The target is a DUF126 domain-containing protein from Acidimicrobiales, or possibly one domain of it: MILIPDGTWLIPGPIDGASEFVRLDEPLSFWGGFDAATGTIIDRSHPQHGQSLAGKLVAMPGSKGSSGTPGVLGEAIRRGTGPSALIITKADINLVAGALTAAALYDSTCPILLVTQAAFDNLSEVSNET

The starting design is a 64-residue minibinder with three helices: GLSFEEILEEFKEIAIKIAEKFGKDPEKAIKTFDKFIDYLKENGIENFEDLTEEDAKEIAELIK

A model of the two together, with the target as the first chain:
Amino acid sequence: MILIPDGTWLIPGPIDGASEFVRLDEPLSFWGGFDAATGTIIDRSHPQHGQSLAGKLVAMPGSKGSSGTPGVLGEAIRRGTGPSALIITKADINLVAGALTAAALYDSTCPILLVTQAAFDNLSEVSNET
Amino acid sequence: GLSFEEILEEFKEIAIKIAEKFGKDPEKAIKTFDKFIDYLKENGIENFEDLTEEDAKEIAELIK
């Protein structure tokens, strides 16, 4: 479980439906670094290469979006292989565009919460290790 | 550099292309992006950090 920090909703929506919480150690580019077919990090230089993001609440430090990001994130939302929600520390119009595209075309989206770096650093899953 | 609004207009064009690629109606993308952009413009919002809780409620209805 995770306590939801205060922040600014860029794409509002629920984040209590996530199956799990994942905090990324580095920014991720969905274009080139994420496989929408499998829902996994495929950037071999990313410390969490191979990590599944599908259906999870994902916290990402900073941002690394590009003009290819809206297509990949939108496809992940369409397929159900993407994050159920994103917490980010830097506003990223590429992620917003992807979420809006999916809302428009697929009646599904990915909530995006912008938080401070301090709030991000204090994120932790409050759970037993069982 | 492009303004906040100009960047959103550019990404609307990307969404239209995605709609065409997947056999979806591009008018849906146009309407959603236009509602979002018009809301920001009418309320003088020029960066994401200015969004309020009230704005979030309105945006949630727009993208429904």
């Amino acid at each position: 479980m995770i306590l939801i920090p205060d922040g600014t909703w860029l794409i509002p929506g629920p984040i209590d439906g996530a199956s799990e919480f994942v905090r990324l150690d580095e920014p991720l580019s969905f274009w080139g670094g994420f496989d929408a077919a499998t829902g996994t990090i495929i950037d071999r230089s990313h410390p969490q290469h191979g990590q599944s993001l599908a259906g999870k609440l994902v916290a990402m430090p900073g941002s690394k979006g590009s003009s290819g990001t809206p297509g990949v994130l939108g496809e992940a939302i369409r397929r159900g292989t993407g994050p159920s929600a994103l917490i980010i520390t830097k506003a990223d119009i590429n992620l917003v565009a992807g979420a809006l595209t999916a809302a428009a075309l697929y009646d599904s989206t990915c909530p995006i919460l912008l938080v401070t770096q301090a709030a991000f650093d204090n994120l932790s899953e409050v759970s037993n290790e069982t | 550099g492009l303004s906040f609004e100009e960047i959103l207009e550019e990404f609307k064009e990307i969404a239209i292309k995605i709609a065409e690629k997947f056999g979806k109606d591009p008018e849906k993308a146009i309407k959603t992006f236009d509602k979002f952009i018009d809301y920001l413009k009418e309320n003088g919002i020029e960066n994401f950090e200015d969004l309020t809780e009230e704005d979030a409620k309105e945006i949630a209805e727009l993208i429904k």

The site is largely nonpolar. It centres on a helical stretch of the target bearing Ile93, Val96, Ala97, Leu100, Thr101, Ala104 and Leu105, flanked by Ser67, Pro70 and Glu75 on one side and Leu10 and Pro12 on the other. Every structure and binding effect described here is computed rather than measured. All swaps are made in the binder, on the current lead, which at first is the starting design.

The first mutant, A19V/A60H, enlarges two alanines that rest on target Leu105 and Pro12, respectively. Computed binding goes down sharply, and the binder cannot be placed reliably. Either position may lack room for a larger side chain.

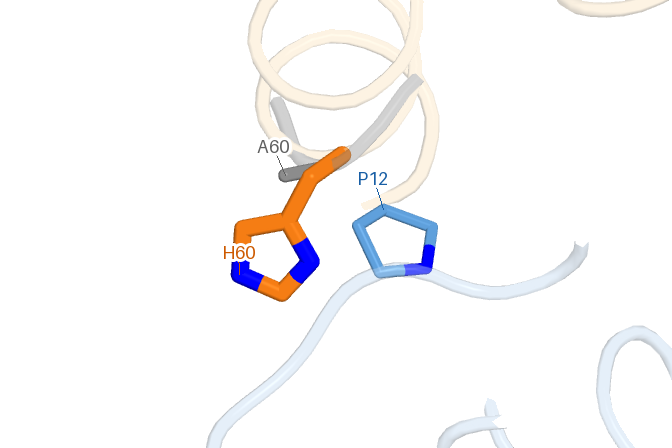
A60H beside target Pro12, with the old side chain in gray, the new one in orange and the target in blue. Dashes in these pictures mark polar contacts in a single prediction; the text goes by what most predictions agree on, which may be fewer bonds.

L8V/K28Q changes binder Leu8, which lies against target Ile93, and binder Lys28, which grazes target Ala104 and Leu105. Predicted binding is greatly reduced. No dependable complex emerges, perhaps because valine has less reach than leucine and suits a helix less well, though K28Q may contribute.

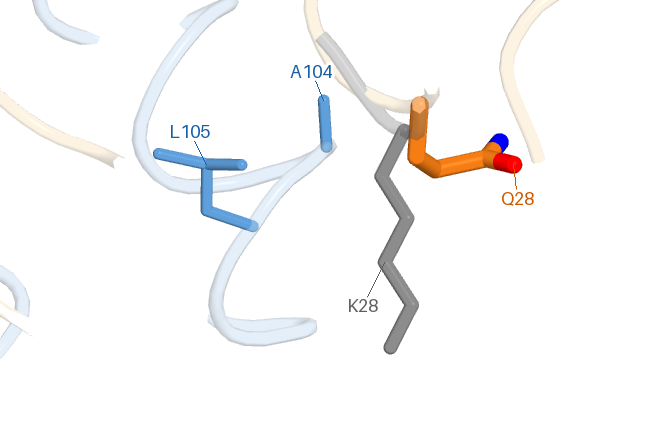
K28Q near target Ala104 and Leu105.

F48Q replaces a loop phenylalanine nestled among target Leu10, Ala91, Ile93 and Val96. The swap is predicted to be highly damaging, leaving the binding mode uncertain. A polar amide is probably a poor substitute for a ring in this hydrophobic pocket.

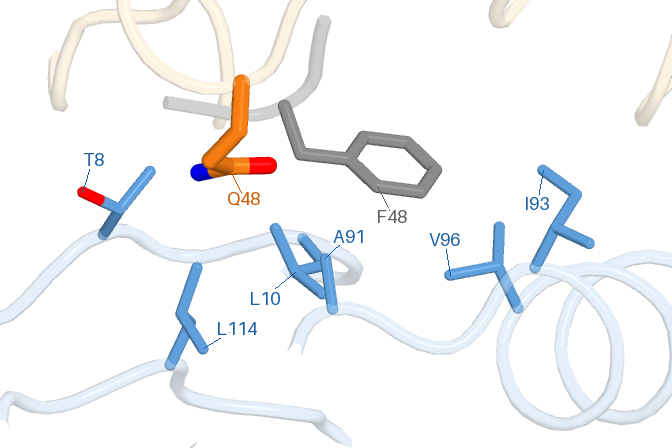
F48Q laid onto the earlier pose, with target Thr8, Leu10, Ala91, Ile93, Val96 and Leu114.

In F4M/F33N, the first phenylalanine only brushes target Ile93, while the second covers target Ala97 and Leu100. Computed binding drops steeply, with no clear placement. Putting asparagine against the nonpolar centre of the site is the likelier cause, although the swaps are not separated.

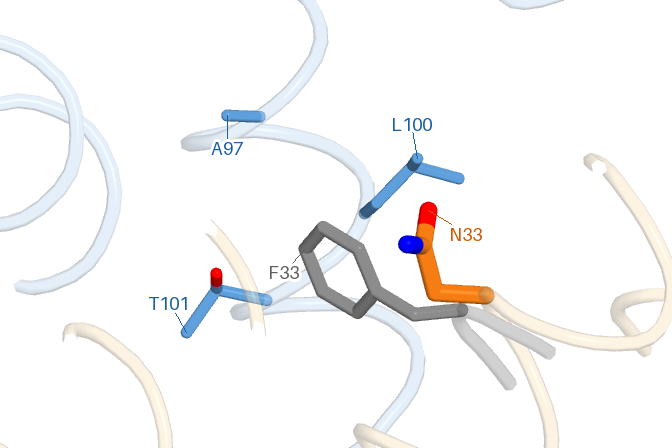
F33N laid onto the earlier pose, facing target Ala97, Leu100 and Thr101.

A15Y/I18V alters two residues of the first helix that both meet target Thr101. Predicted binding is much reduced, and the modelled complex is unreliable. Tyrosine may be too bulky where the helices approach closely, and valine may give up useful contact.

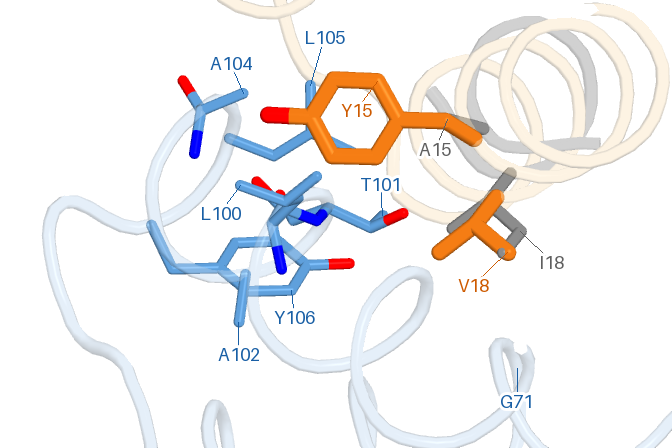
A15Y/I18V laid onto the earlier pose, around target Gly71, Thr101, Ala104 and Leu105.

T32I/A60G changes a threonine that touches target Ala104 and the alanine on target Pro12. Computed binding goes up, and this mutant becomes the current lead. Binder Ile32 reaches target Ala103 as well as Ala104, while Gly60 keeps only a faint contact with the proline. Binder Lys24, Lys28 and Glu49 gain contacts with target Leu105, Ala104 and Leu114, respectively. Isoleucine plausibly suits the alanine methyl groups better than threonine does, but neither swap is tested alone.

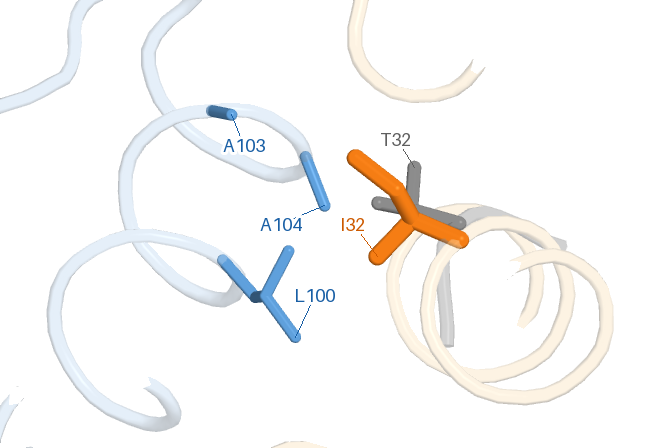
T32I with target Leu100, Ala103 and Ala104.

F36Y adds a hydroxyl to a ring lying over target Val96 and Leu100. Predicted binding is reduced, so the phenylalanine stays. The tyrosine keeps both contacts and hydrogen-bonds to the backbone of target Leu10, and binder Lys28 forms a salt bridge with target Asp107. However, binder Ile18 loses target Pro70, and binder Lys24 loses target Leu105 and Tyr106. The new polar bonds apparently do not repay the lost packing and the cost of taking a hydroxyl out of water.

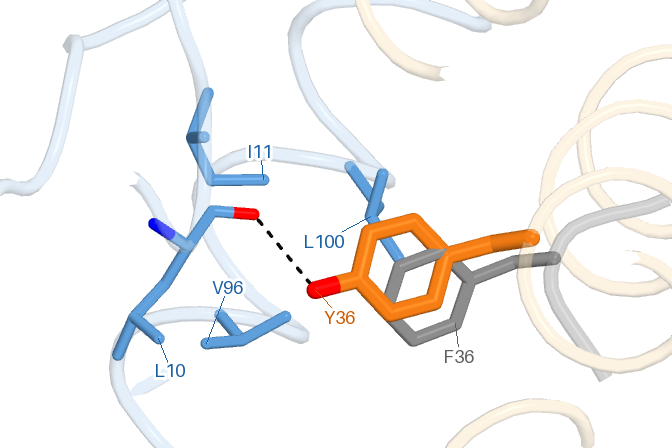
F36Y with target Leu10, Ile11, Val96 and Leu100.

F11L trims a residue of the first helix that contacts target Pro70, Ile93, Asn94 and Ala97. The swap is predicted to be advantageous and is carried forward. The leucine touches only target Ile93 and Ala97, but binder Phe4 now settles against that isoleucine too. A smaller hydrophobic side chain may let the helix seat more comfortably, even though it covers less of the target itself.

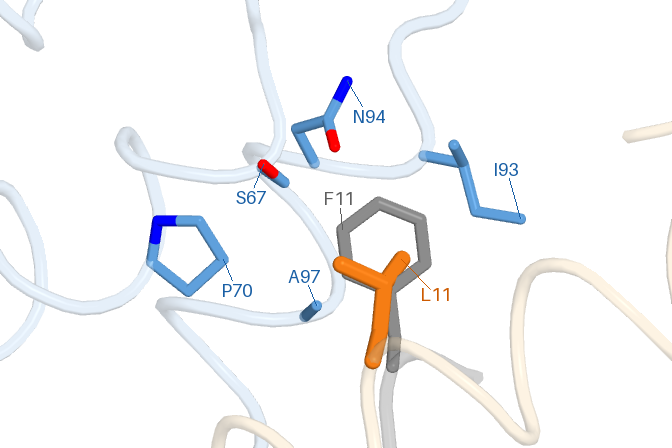
F11L among target Ser67, Pro70, Ile93, Asn94 and Ala97.

F4L/I14A shrinks that phenylalanine on target Ile93, along with an isoleucine beside target Ser67. Computed binding falls a long way. Binder Leu4 hardly reaches its partner and Ala14 has no lasting target contact, although binder Ile18 and Phe22 pick up target Leu105 and Arg78, respectively. Thinner coverage along the early part of the helix probably outweighs these gains.

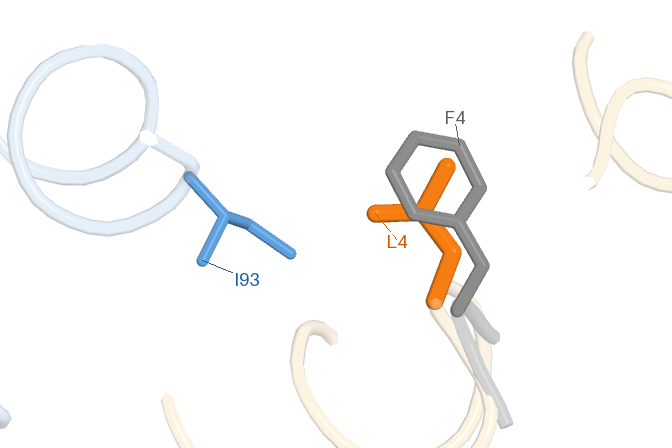
F4L beside target Ile93.

L8V/F33L puts smaller hydrophobic residues in place of the leucine on target Ile93 and the ring on target Ala97 and Leu100. The pair is predicted to be severely damaging, and no trustworthy arrangement is found. Both mutants containing L8V fare badly, which casts suspicion on valine without clearing F33L.

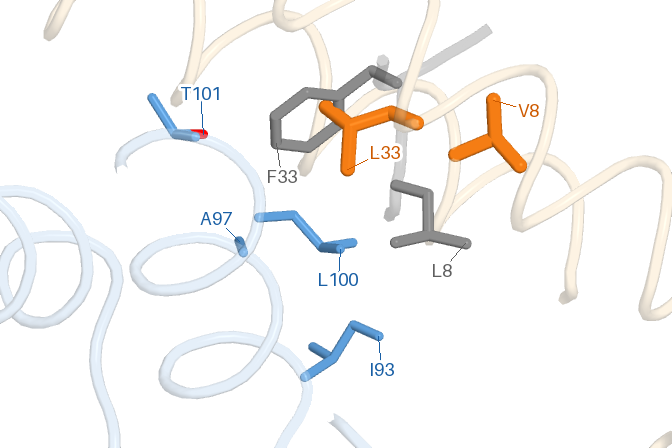
L8V/F33L with target Ile93, Ala97, Leu100 and Thr101.

L8F/L51N exchanges the same leucine on target Ile93 and a loop leucine on target Thr8 and Leu10. Predicted binding is strongly reduced, and the binder shifts. Its Phe8 spans target Ile93, Val96 and Leu100, and its Tyr39 hydrogen-bonds to the backbone of target Trp9. Meanwhile binder Asn51 holds no steady contact, and binder Ile14, Lys28 and Phe33 lose target Ser67, Ala104 and Ala97, respectively. The larger ring may displace the binder, or the polar swap may release its loop.

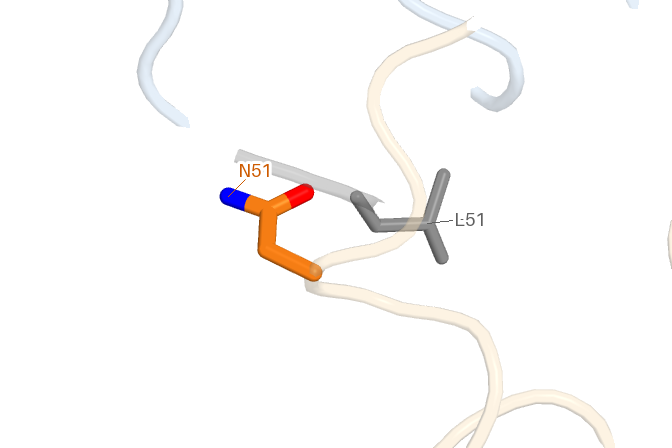
L51N with the old binder laid onto the new pose and no target residue near enough to draw.

I7L/G60R changes an isoleucine against target Ile93 and the glycine that skims target Pro12. Computed binding goes down heavily, with no reliable contacts to interpret. Both mutants with a bulky residue at binder position 60 do poorly, so crowding is possible, but each carries another swap.

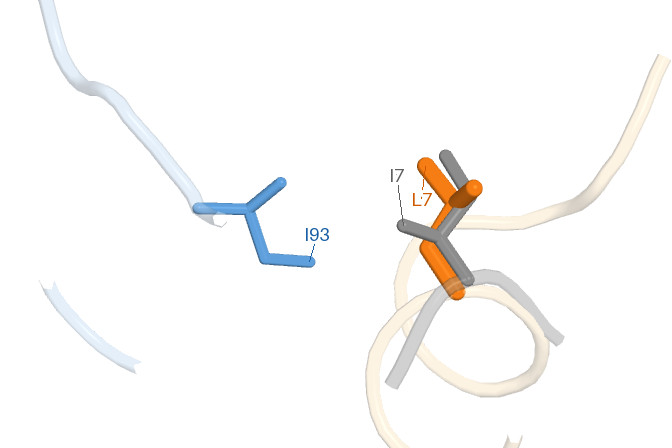
I7L beside target Ile93.

F48Y/I63V modifies the ring in the pocket of target Leu10, Ala91, Ile93 and Val96, plus an isoleucine lightly touching target Ile11, Pro12, Leu100 and Ala103. Predicted binding is far lower, and the binder's position is uncertain. Taken with F48Q, this suggests that the pocket dislikes polar groups, though I63V may share the blame.

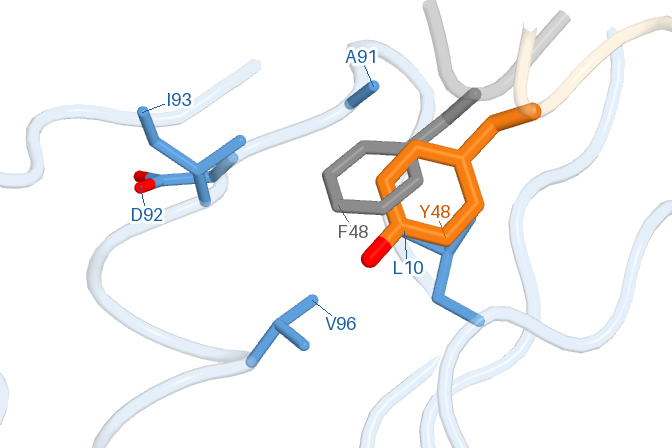
F48Y among target Leu10, Ala91, Asp92, Ile93 and Val96.

L11F/F36Q reverts the leucine on target Ile93 and Ala97 and replaces the ring over target Val96 and Leu100. The combination is predicted to be very damaging and yields no convincing complex. It undoes a favorable swap, and glutamine probably covers the nonpolar patch poorly.

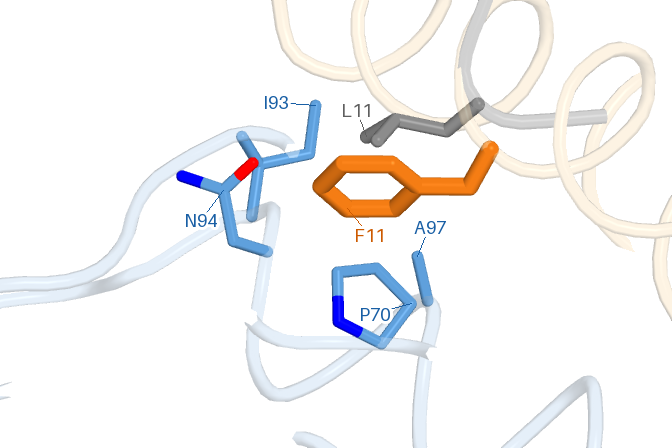
L11F laid onto the earlier pose, with target Pro70, Ile93, Asn94 and Ala97.

L8Q/L51N substitutes amides for the leucines that meet target Ile93 and target Thr8 and Leu10. Computed binding declines steeply, and the binder moves. Its Gln8 makes no stable target contact, and its Asn51 ends up loosely beside target Ser63, Lys64, Gly65 and Asp92. Binder Ile14 trades target Ser67 for Pro70 and Ala97, while binder Phe4 and Ala15 lose target Ile93 and Thr101. One or both leucines likely help hold the binder in register.

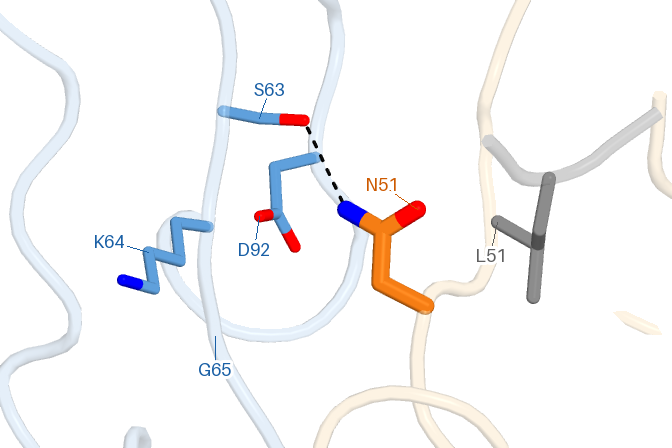
L51N near target Ser63, Lys64, Gly65 and Asp92, with the old binder laid onto the new pose.

I7T/F22Q brings polar side chains in place of an isoleucine on target Ile93 and a phenylalanine that, in the current lead, only brushes target Glu75 and Tyr106. Predicted binding is improved, and both swaps are kept. Binder Thr7 retains the Ile93 contact, while binder Gln22 lightly touches target Glu75, Arg78 and Tyr106. Glutamine may suit this charged rim better, but the contacts change too little to explain the gain.

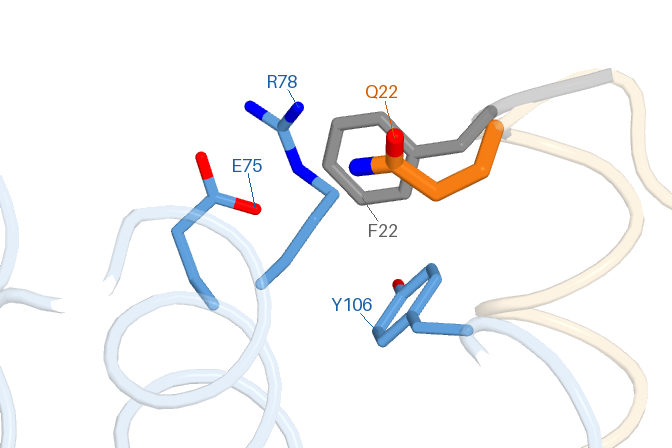
F22Q near target Glu75, Arg78 and Tyr106.

The best design overall carries I7T/F11L/F22Q/T32I/A60G, with a confidently modelled interface and predicted binding greatly improved over the start: GLSFEETLEELKEIAIKIAEKQGKDPEKAIKIFDKFIDYLKENGIENFEDLTEEDAKEIGELIK

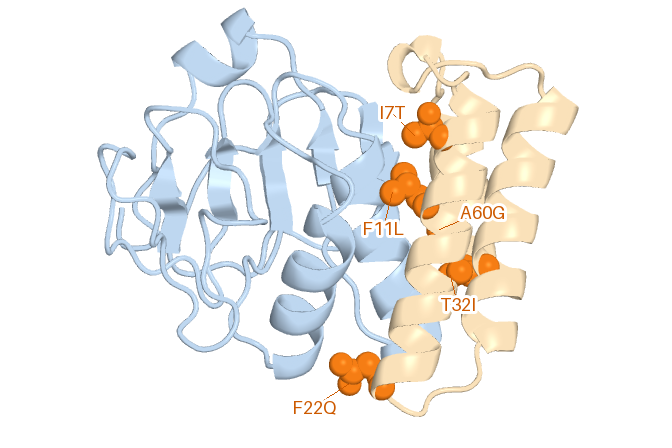
The final complex, with the target in pale blue, the binder in pale orange and the side chains that differ from the start as orange spheres.

The predictions favor a closely fitted hydrophobic face along the target from Ile93 to Leu105. On the binder, this means phenylalanines at 33 and 36 around target Leu100, Phe48 in the pocket beside target Val96, and Leu51 against the neighbouring target strand. The binder's first helix does best with Phe4, Leu8 and Leu11 around target Ile93, isoleucines at 14 and 18, and small alanines at 15 and 19. Binder Ile32 appears to suit target Ala103 and Ala104, and binder positions 7 and 22 accept polar residues. Only the preferences at 11, 36 and 48 rest on single swaps, so the others are less certain.

The same predictions argue against polar groups at binder positions 8, 33, 36, 48 and 51, even when a hydrogen bond results, and more tentatively against added bulk at 15, 19 and 60. They favor side chains sized to preserve the packing of the whole face over those that merely add contacts of their own.